The binder covers a mostly helical face of WhiB, a transcriptional regulator from Actinomycetota, where small and hydrophobic side chains lie among charged ones. Nothing here is measured: every structure and outcome is a computed prediction.

The target sequence is: MIGAPVIDLTVTPWREAAACLDVIDEVSFFPDQEDLVGMARAKAVCATCPVAAECLTWAIDTNQAEGVWGGHTPKERRAIRRRWLEEIEQAS

The starting binder is this nanobody: QVQLQESGGGLVQAGGSLRLSCAASGNVSSLLYMGWYRQAPGKEREFVAGIIVSYTFDADSVKGRFTISRDNAKNTVYLQMNSLKPEDTAVYYCAAYSYSDRRYYWGQGTQVTVSS

Predicted starting complex, target first:
Amino acid sequence: MIGAPVIDLTVTPWREAAACLDVIDEVSFFPDQEDLVGMARAKAVCATCPVAAECLTWAIDTNQAEGVWGGHTPKERRAIRRRWLEEIEQAS
Amino acid sequence: QVQLQESGGGLVQAGGSLRLSCAASGNVSSLLYMGWYRQAPGKEREFVAGIIVSYTFDADSVKGRFTISRDNAKNTVYLQMNSLKPEDTAVYYCAAYSYSDRRYYWGQGTQVTVSS
């Protein structure tokens, strides 16, 4: 009954295909920063996710402050966003 | 508005290689994400590979065989496909996410056919 992803022109069409939805009650995607095991568990789920790239894109676009999105921690996403903003500034 | 144009598709024997290109034009200064997707007859569209800045993502089914890369100066993303299998036969679509438009854009697709 659960269908495969449908291509949707809206901003978050990937949400229905996200792997984290299958385990949201078992795995925290908002572990404490010192919870290295929790971070690793969340990243492992995202590593199997068919829409991890879209998830990360959304989290960077909206500047999410917390949680593991697309297999990336808040610190990692801040670094990616900083580099991206530098690239568009240099291209202008 | 962004336009995406795929090229490089065609017919190739199993074990062979192809390189797909996706050139972006229009308002391209704010493309955050570019990626490749594919759809085989009778199957649903699936993710193949994507790139955000310099960070790449690969579907498990193509890991070690396909490589995505980007040429920032040309606003072009490439998909190098090696060790092709008949199950890689599909229409390959390029997609891009524009931060400024807050939407995805899609190309028209290019056919890749892998014969055994």
């Amino acid at each position: 009954m659960i269908g495969a992803p449908v291509i949707d022109l809206t901003v978050t069409p990937w949400r229905e295909a996200a792997a984290c939805l299958d385990v949201i009650d078992e795995v925290s995607f908002f572990p404490d920063q010192e919870d290295l095991v929790g971070m690793a568990r969340a990243k492992a789920v995202c590593a199997t996710c068919p829409v991890a790239a879209e998830c990360l894109t959304w989290a960077i676009d909206t500047n999410q402050a917390e949680g593991v999105w697309g297999g990336h921690t808040p610190k990692e996403r801040r670094a990616i966003r900083r580099r991206w903003l530098e690239e568009i500034e240099q291209a202008s | 508005q962004v336009q995406l144009q795929e090229s490089g598709g065609g017919l190739v024997q199993a074990g062979g290689s192809l390189r797909l290109s996706c050139a972006a034009s229009g308002n391209v200064s704010s493309l955050l994400y570019m990626g490749w997707y594919r759809q085989a007859p009778g199957k649903e569209r699936e993710f193949v590979a994507g790139i955000i800045v310099s960070y790449t993502f690969d579907a498990d089914s193509v890991k070690g065989r396909f490589t995505i890369s980007r040429d920032n100066a040309k606003n072009t993303v490439y998909l190098q496909m090696n060790s092709l299998k008949p199950e890689d036969t599909a229409v390959y679509y390029c997609a891009a996410y524009s931060y400024s438009d807050r939407r995805y854009y899609w190309g028209q697709g290019t056919q890749v056919t892998v014969s055994s």

Numbering runs sequentially along each chain, not by an antibody scheme. The nanobody's three binding loops, CDR1 to CDR3, and its framework meet the target from Ala52 to Asp61, at His72, and around Ile80 and Trp84. Every mutation is made in the binder, starting from the baseline, the best design so far.

## Step 1: positions 32 and 55

In silico, Leu32 to Phe in CDR1 with Tyr55 to Val in CDR2 improves affinity over the starting design. Phe32 keeps leucine's contacts with the target's Thr57, Ile60 and Trp84 but loses Asp61, while Val55 still touches Ile80. The binder's Ile52 also gains the target's Ala53. Neither mutation can be credited alone, and both enter the baseline.

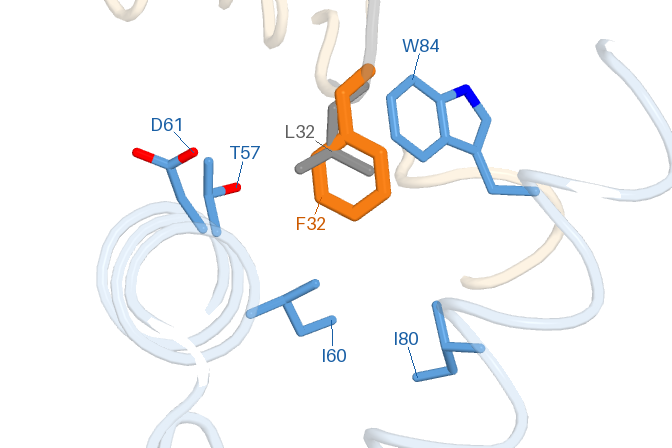
Leu32 to Phe near the target's Thr57, Ile60 and Trp84, with the old side chain gray, the new one orange and target residues blue. Dashes in these pictures mark polar contacts in a single prediction; the discussion ignores those that don't recur across predictions.

## Step 2: position 32

According to the prediction, the Phe32 to Tyr variant binds worse than the baseline. The added hydroxyl hydrogen-bonds to the target's backbone at Thr57 and Asp61, but the binder's Ile52 loses Ala53. The new bonds may not repay the cost of stripping water from a hydroxyl, and Phe32 stays.

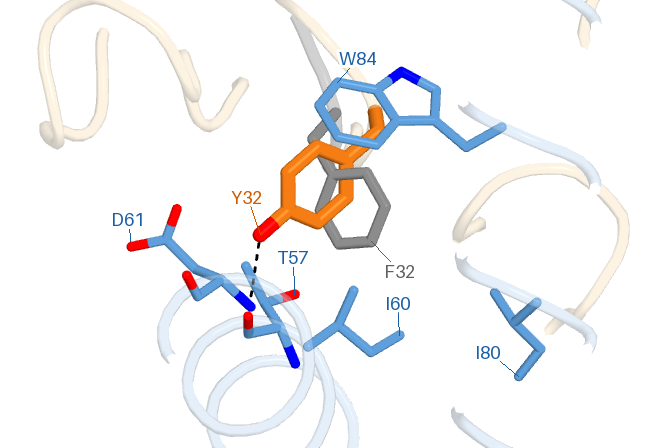
Phe32 to Tyr near the target's Thr57, Ile60 and Asp61.

## Step 3: position 52

With Ile52 to Tyr in CDR2, predicted binding is far weaker. Isoleucine rests against the target's Ala53 and Leu56, whereas the variant has no reliable placement. A long aromatic side chain probably crowds this spot.

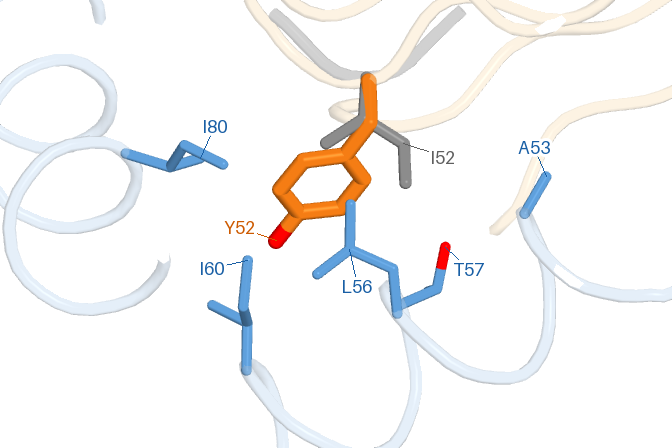
Ile52 to Tyr near the target's Ala53 and Leu56.

## Step 4: position 105

In silico, Tyr105 to Ile in CDR3 leaves affinity on par with the baseline. Neither side chain holds a lasting contact with the target, which likely explains the indifference. The mutation is not kept.

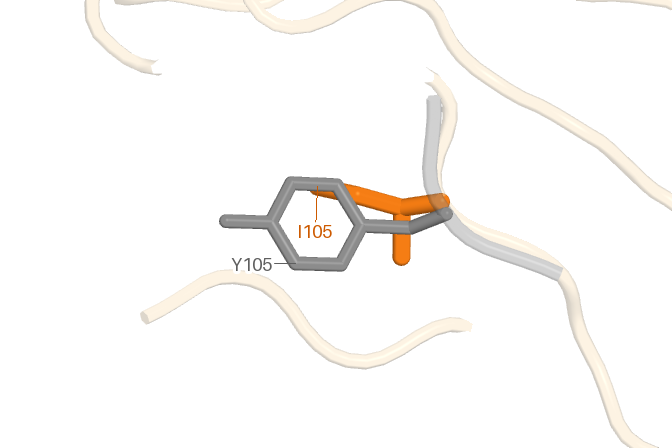
Tyr105 to Ile, with no target residue close enough to draw.

## Step 5: position 104

The Tyr104 to Met variant, also in CDR3, is predicted to bind far worse. Tyrosine only grazes the target's Glu54 and Thr57, yet without it the complex cannot be modelled with confidence. Such light contacts do not explain the loss.

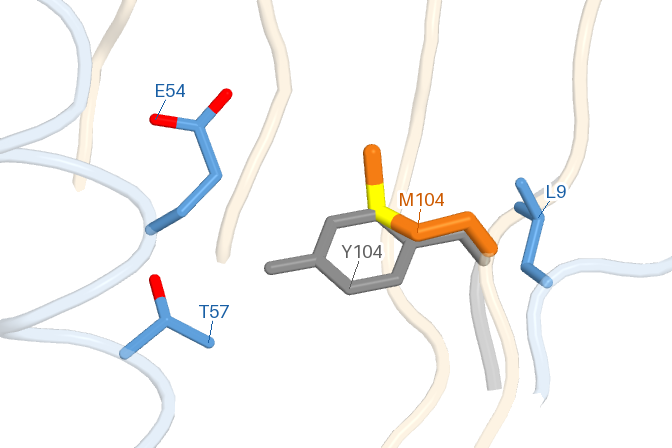
Tyr104 to Met, laid onto the earlier pose, near the target's Glu54 and Thr57.

## Step 6: positions 57 and 99

With Phe57 to Gly in CDR2 and Tyr99 to His in CDR3, modelled binding falls far below the baseline. Phe57 lies against the target's Ala52, Ala53, Leu56 and His72, and Tyr99 against Asp61 and Trp84. The variant's position is uncertain. Glycine removes a broad nonpolar surface, a plausible cause, but histidine may contribute.

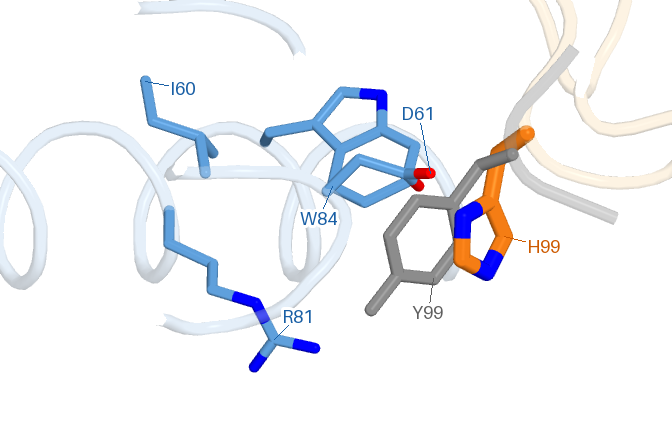
Tyr99 to His near the target's Asp61 and Trp84.

## Step 7: position 99

In silico, Tyr99 to Thr improves affinity. The smaller threonine only brushes the target's Asp61 and Trp84, where tyrosine presses against both. Reduced contact does not explain a gain, though the ring is evidently dispensable. Thr99 joins the baseline.

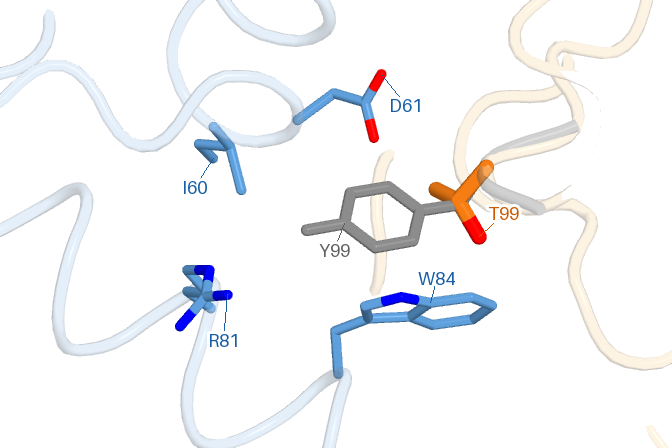
Tyr99 to Thr near the target's Asp61 and Trp84.

## Step 8: position 32

According to the prediction, returning Phe32 to Leu makes binding far worse. The ring's contacts with the target's Thr57, Ile60 and Trp84 give way to an unresolved interface. Leucine reaches these same residues in the starting design, so its effect seems to depend on the rest of the binder.

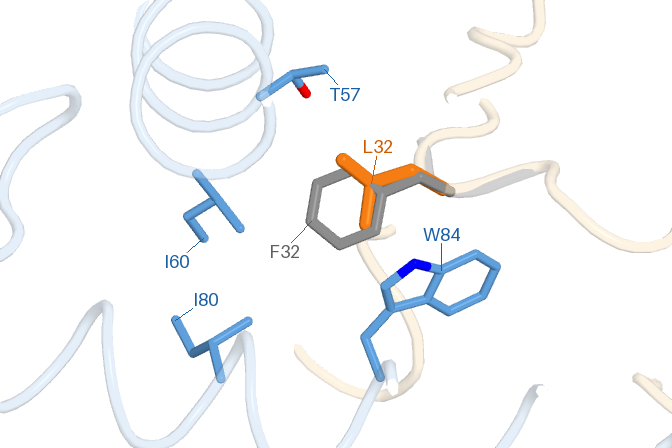
Phe32 to Leu, laid onto the earlier pose, near the target's Ile60 and Trp84.

## Step 9: position 57

With Phe57 to Met, the target is predicted to be engaged less well. Methionine keeps the target's Ala52 and Ala53 but misses Leu56 and His72, and the binder's Ile52 loses Ala53. A flexible chain apparently covers this patch less fully than a flat ring.

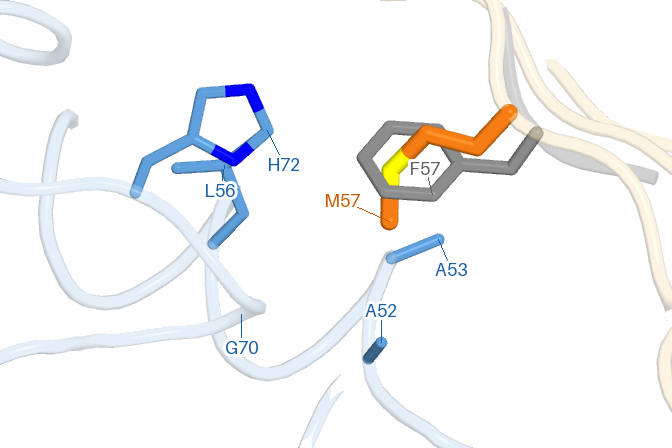
Phe57 to Met near the target's Ala52, Ala53, Leu56 and His72.

## Step 10: positions 53 and 97

In silico, Val53 to Ala in CDR2 with Tyr97 to Leu in CDR3 lowers affinity sharply, leaving no dependable pose. In the baseline, Val53 touches the target's Trp84, while Tyr97 lies against Thr57 and hydrogen-bonds to Asp61. Alanine has less reach and leucine lacks the hydroxyl, so either could be responsible.

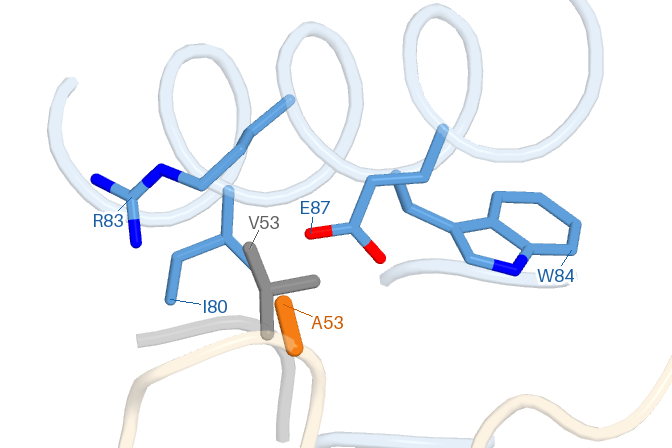
Val53 to Ala near the target's Arg83 and Trp84.

## Step 11: positions 33 and 57

A variant with Tyr33 to Thr in CDR1 and Phe57 to Trp is predicted to bind far worse. Tyr33 covers the target's Ala53 and Thr57, but threonine scarcely reaches the latter. Tryptophan retains only Ala53, which the binder's Ile52 loses. Both sites lose contact, so the blame cannot be divided.

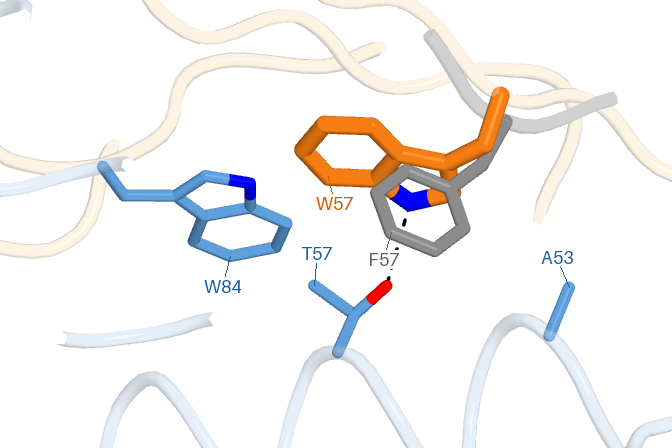
Phe57 to Trp, with the old binder laid onto the new pose, near the target's Ala53 and Thr57.

## Step 12: position 57

With Phe57 to Ile, modelled binding is weaker than the baseline's. Of the ring's partners on the target, only Ala53 remains, and the binder's Ile52 again loses it. As with methionine, hydrophobicity without the ring's shape seems insufficient.

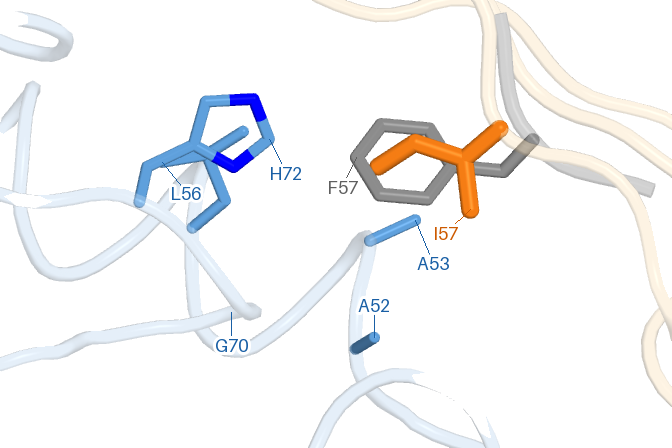
Phe57 to Ile near the target's Ala52, Ala53, Leu56 and His72.

## Step 13: position 33

In silico, Tyr33 to Lys brings a large decline in affinity, and the binder finds no convincing position. Although the target's acidic Glu54 is nearby, lysine probably cannot replace the ring's cover over Ala53 and Thr57.

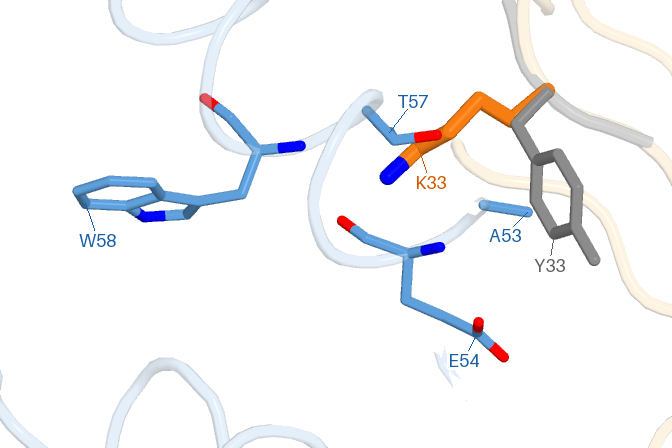
Tyr33 to Lys, laid onto the earlier pose, near the target's Ala53, Glu54 and Thr57.

## Step 14: positions 31 and 32

According to the prediction, Leu31 to Ile with Phe32 to Leu, both in CDR1, binds far worse. Leu31 only skims the target's Trp84, against which Phe32 packs, and the variant cannot be placed reliably. Leu32 alone does the same in step 8, so this says little about Ile31.

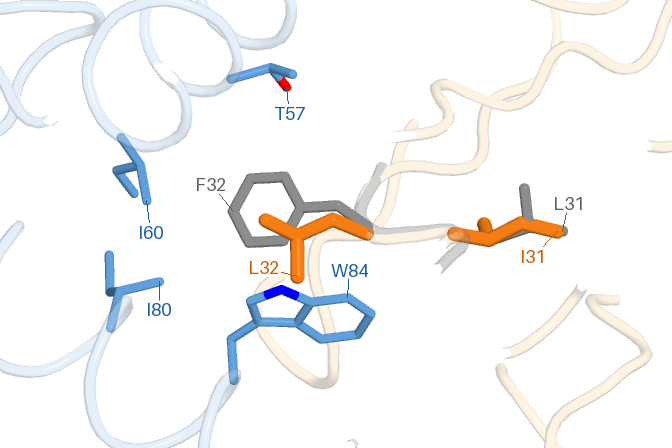
Leu31 to Ile and Phe32 to Leu, laid onto the earlier pose, near the target's Ile60 and Trp84.

## Step 15: positions 29 and 52

With Ser29 to Met in CDR1 and Ile52 to Glu, predicted binding is much weaker and the pose is in doubt. Ser29 lightly touches the target's Trp84 and Ile88. Glutamate would put a charge against its nonpolar Ala53 and Leu56, a likely penalty, though methionine is not tested separately.

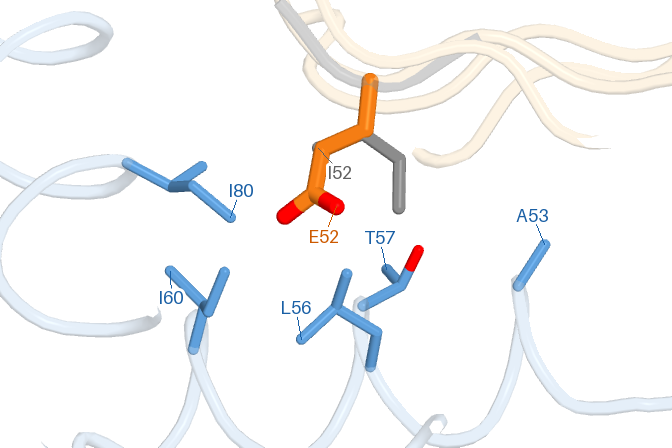
Ile52 to Glu, laid onto the earlier pose, near the target's Ala53 and Leu56.

## Step 16: position 57

In silico, Phe57 to Asp reduces affinity greatly, and no trustworthy complex emerges. A short, charged side chain presumably makes a poor cover for the target's Ala52, Ala53 and Leu56.

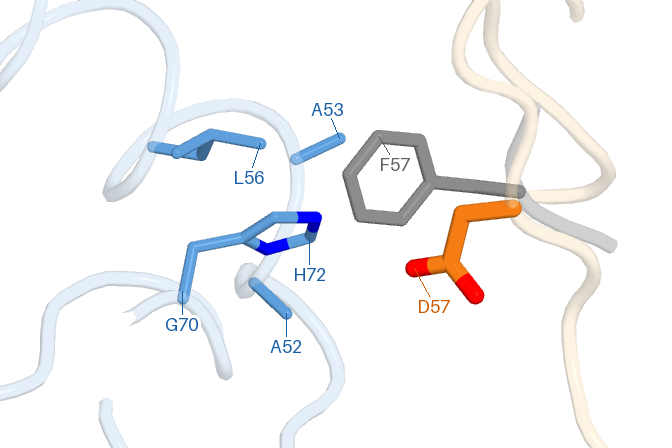
Phe57 to Asp near the target's Ala52, Ala53 and Leu56.

## Step 17: positions 54 and 57

The variant with Ser54 to Tyr and Phe57 to Thr, both in CDR2, is predicted to bind worse. Tyr54 trades serine's hydrogen bond to the target's Arg83 for packing against Ile80 and Arg83. The new threonine keeps none of the ring's contacts. That fits the other losses at this position, but leaves tyrosine's own effect unknown.

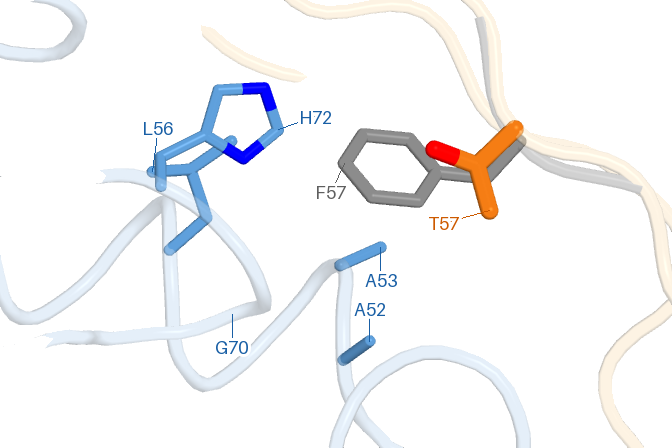
Phe57 to Thr near the target's Ala52, Ala53, Leu56 and His72.

## Step 18: positions 32 and 54

With Phe32 to Leu and Ser54 to Asp, predicted binding is better than the baseline's. Asp54 turns the hydrogen bond with the target's Arg83 into a salt bridge, a pairing of opposite charges. Leu32 touches the target's Thr57, Ile60 and Trp84 and regains Asp61. The binder's Ile52 adds the target's Thr57, and Thr99 settles against Asp61.

This variant differs from that of step 8 only by Asp54, so the salt bridge probably drives the gain. Both mutations are carried forward.

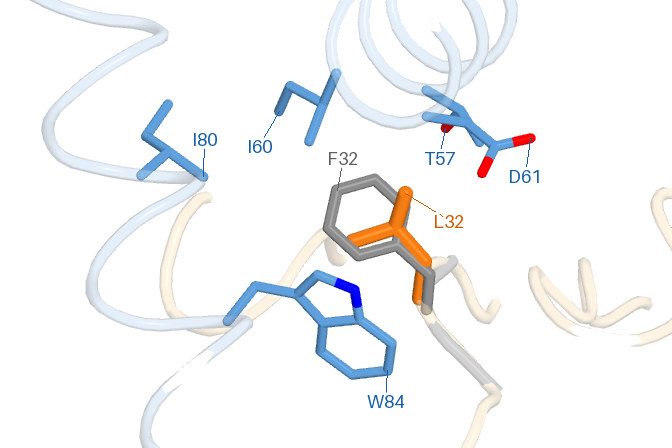
Phe32 to Leu near the target's Thr57, Ile60, Asp61 and Trp84.

## Step 19: positions 31 and 55

In silico, Leu31 to Ile with Val55 to Tyr leaves affinity far below the baseline, with no clear pose. Leu31 grazes the target's Trp84, and Val55 meets Ile80. Tyrosine also reaches Ile80 in the starting design, so these contacts do not explain the drop, and neither mutation is isolated.

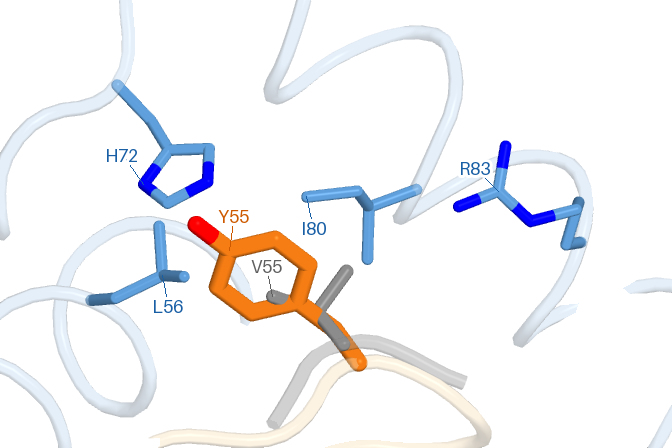
Val55 to Tyr, laid onto the earlier pose, near the target's Ile80 and Arg83.

## What the target wants

The best design comes from step 18 and differs from the start by Ser54 to Asp, Tyr55 to Val and Tyr99 to Thr. It is predicted to bind far better than the start, with moderate confidence in its interface.

Its sequence is: QVQLQESGGGLVQAGGSLRLSCAASGNVSSLLYMGWYRQAPGKEREFVAGIIVDVTFDADSVKGRFTISRDNAKNTVYLQMNSLKPEDTAVYYCAAYSTSDRRYYWGQGTQVTVSS

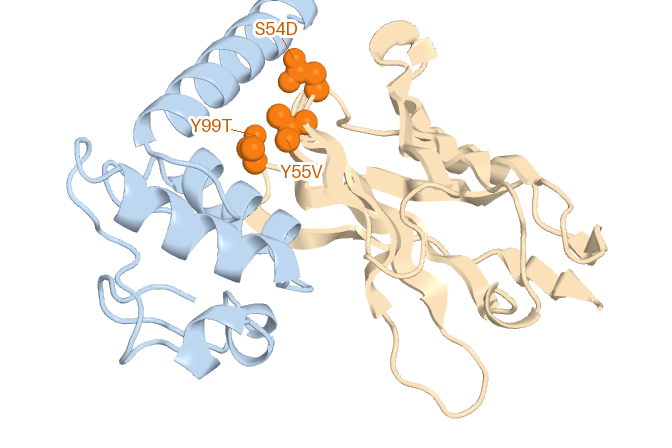
The final complex, with the target pale blue, the binder pale orange and side chains that differ from the start as orange spheres.

The predictions favor nonpolar cover for the target's patch around Ala53 and Leu56, supplied by the binder's Phe57, a compact Ile52 and an aromatic Tyr33. Toward the target's Ile60, Ile80 and Trp84, the favored design places valines at binder positions 53 and 55 and a hydrophobic residue at 32, where leucine's success depends on context.

The target's charges take complementary partners: the binder's Asp54 for Arg83, Arg102 and Tyr97 for Asp61, and the framework's Tyr37 and Asn72 for Glu54 and Glu87, respectively. Of these, only position 54 has its effect isolated. Threonine is preferred to tyrosine at binder position 99, and position 105 tolerates isoleucine.

The predictions argue against replacing the binder's Phe57 or Tyr104, enlarging Ile52, adding a hydroxyl to the ring at position 32, or placing charges over the target's nonpolar patch.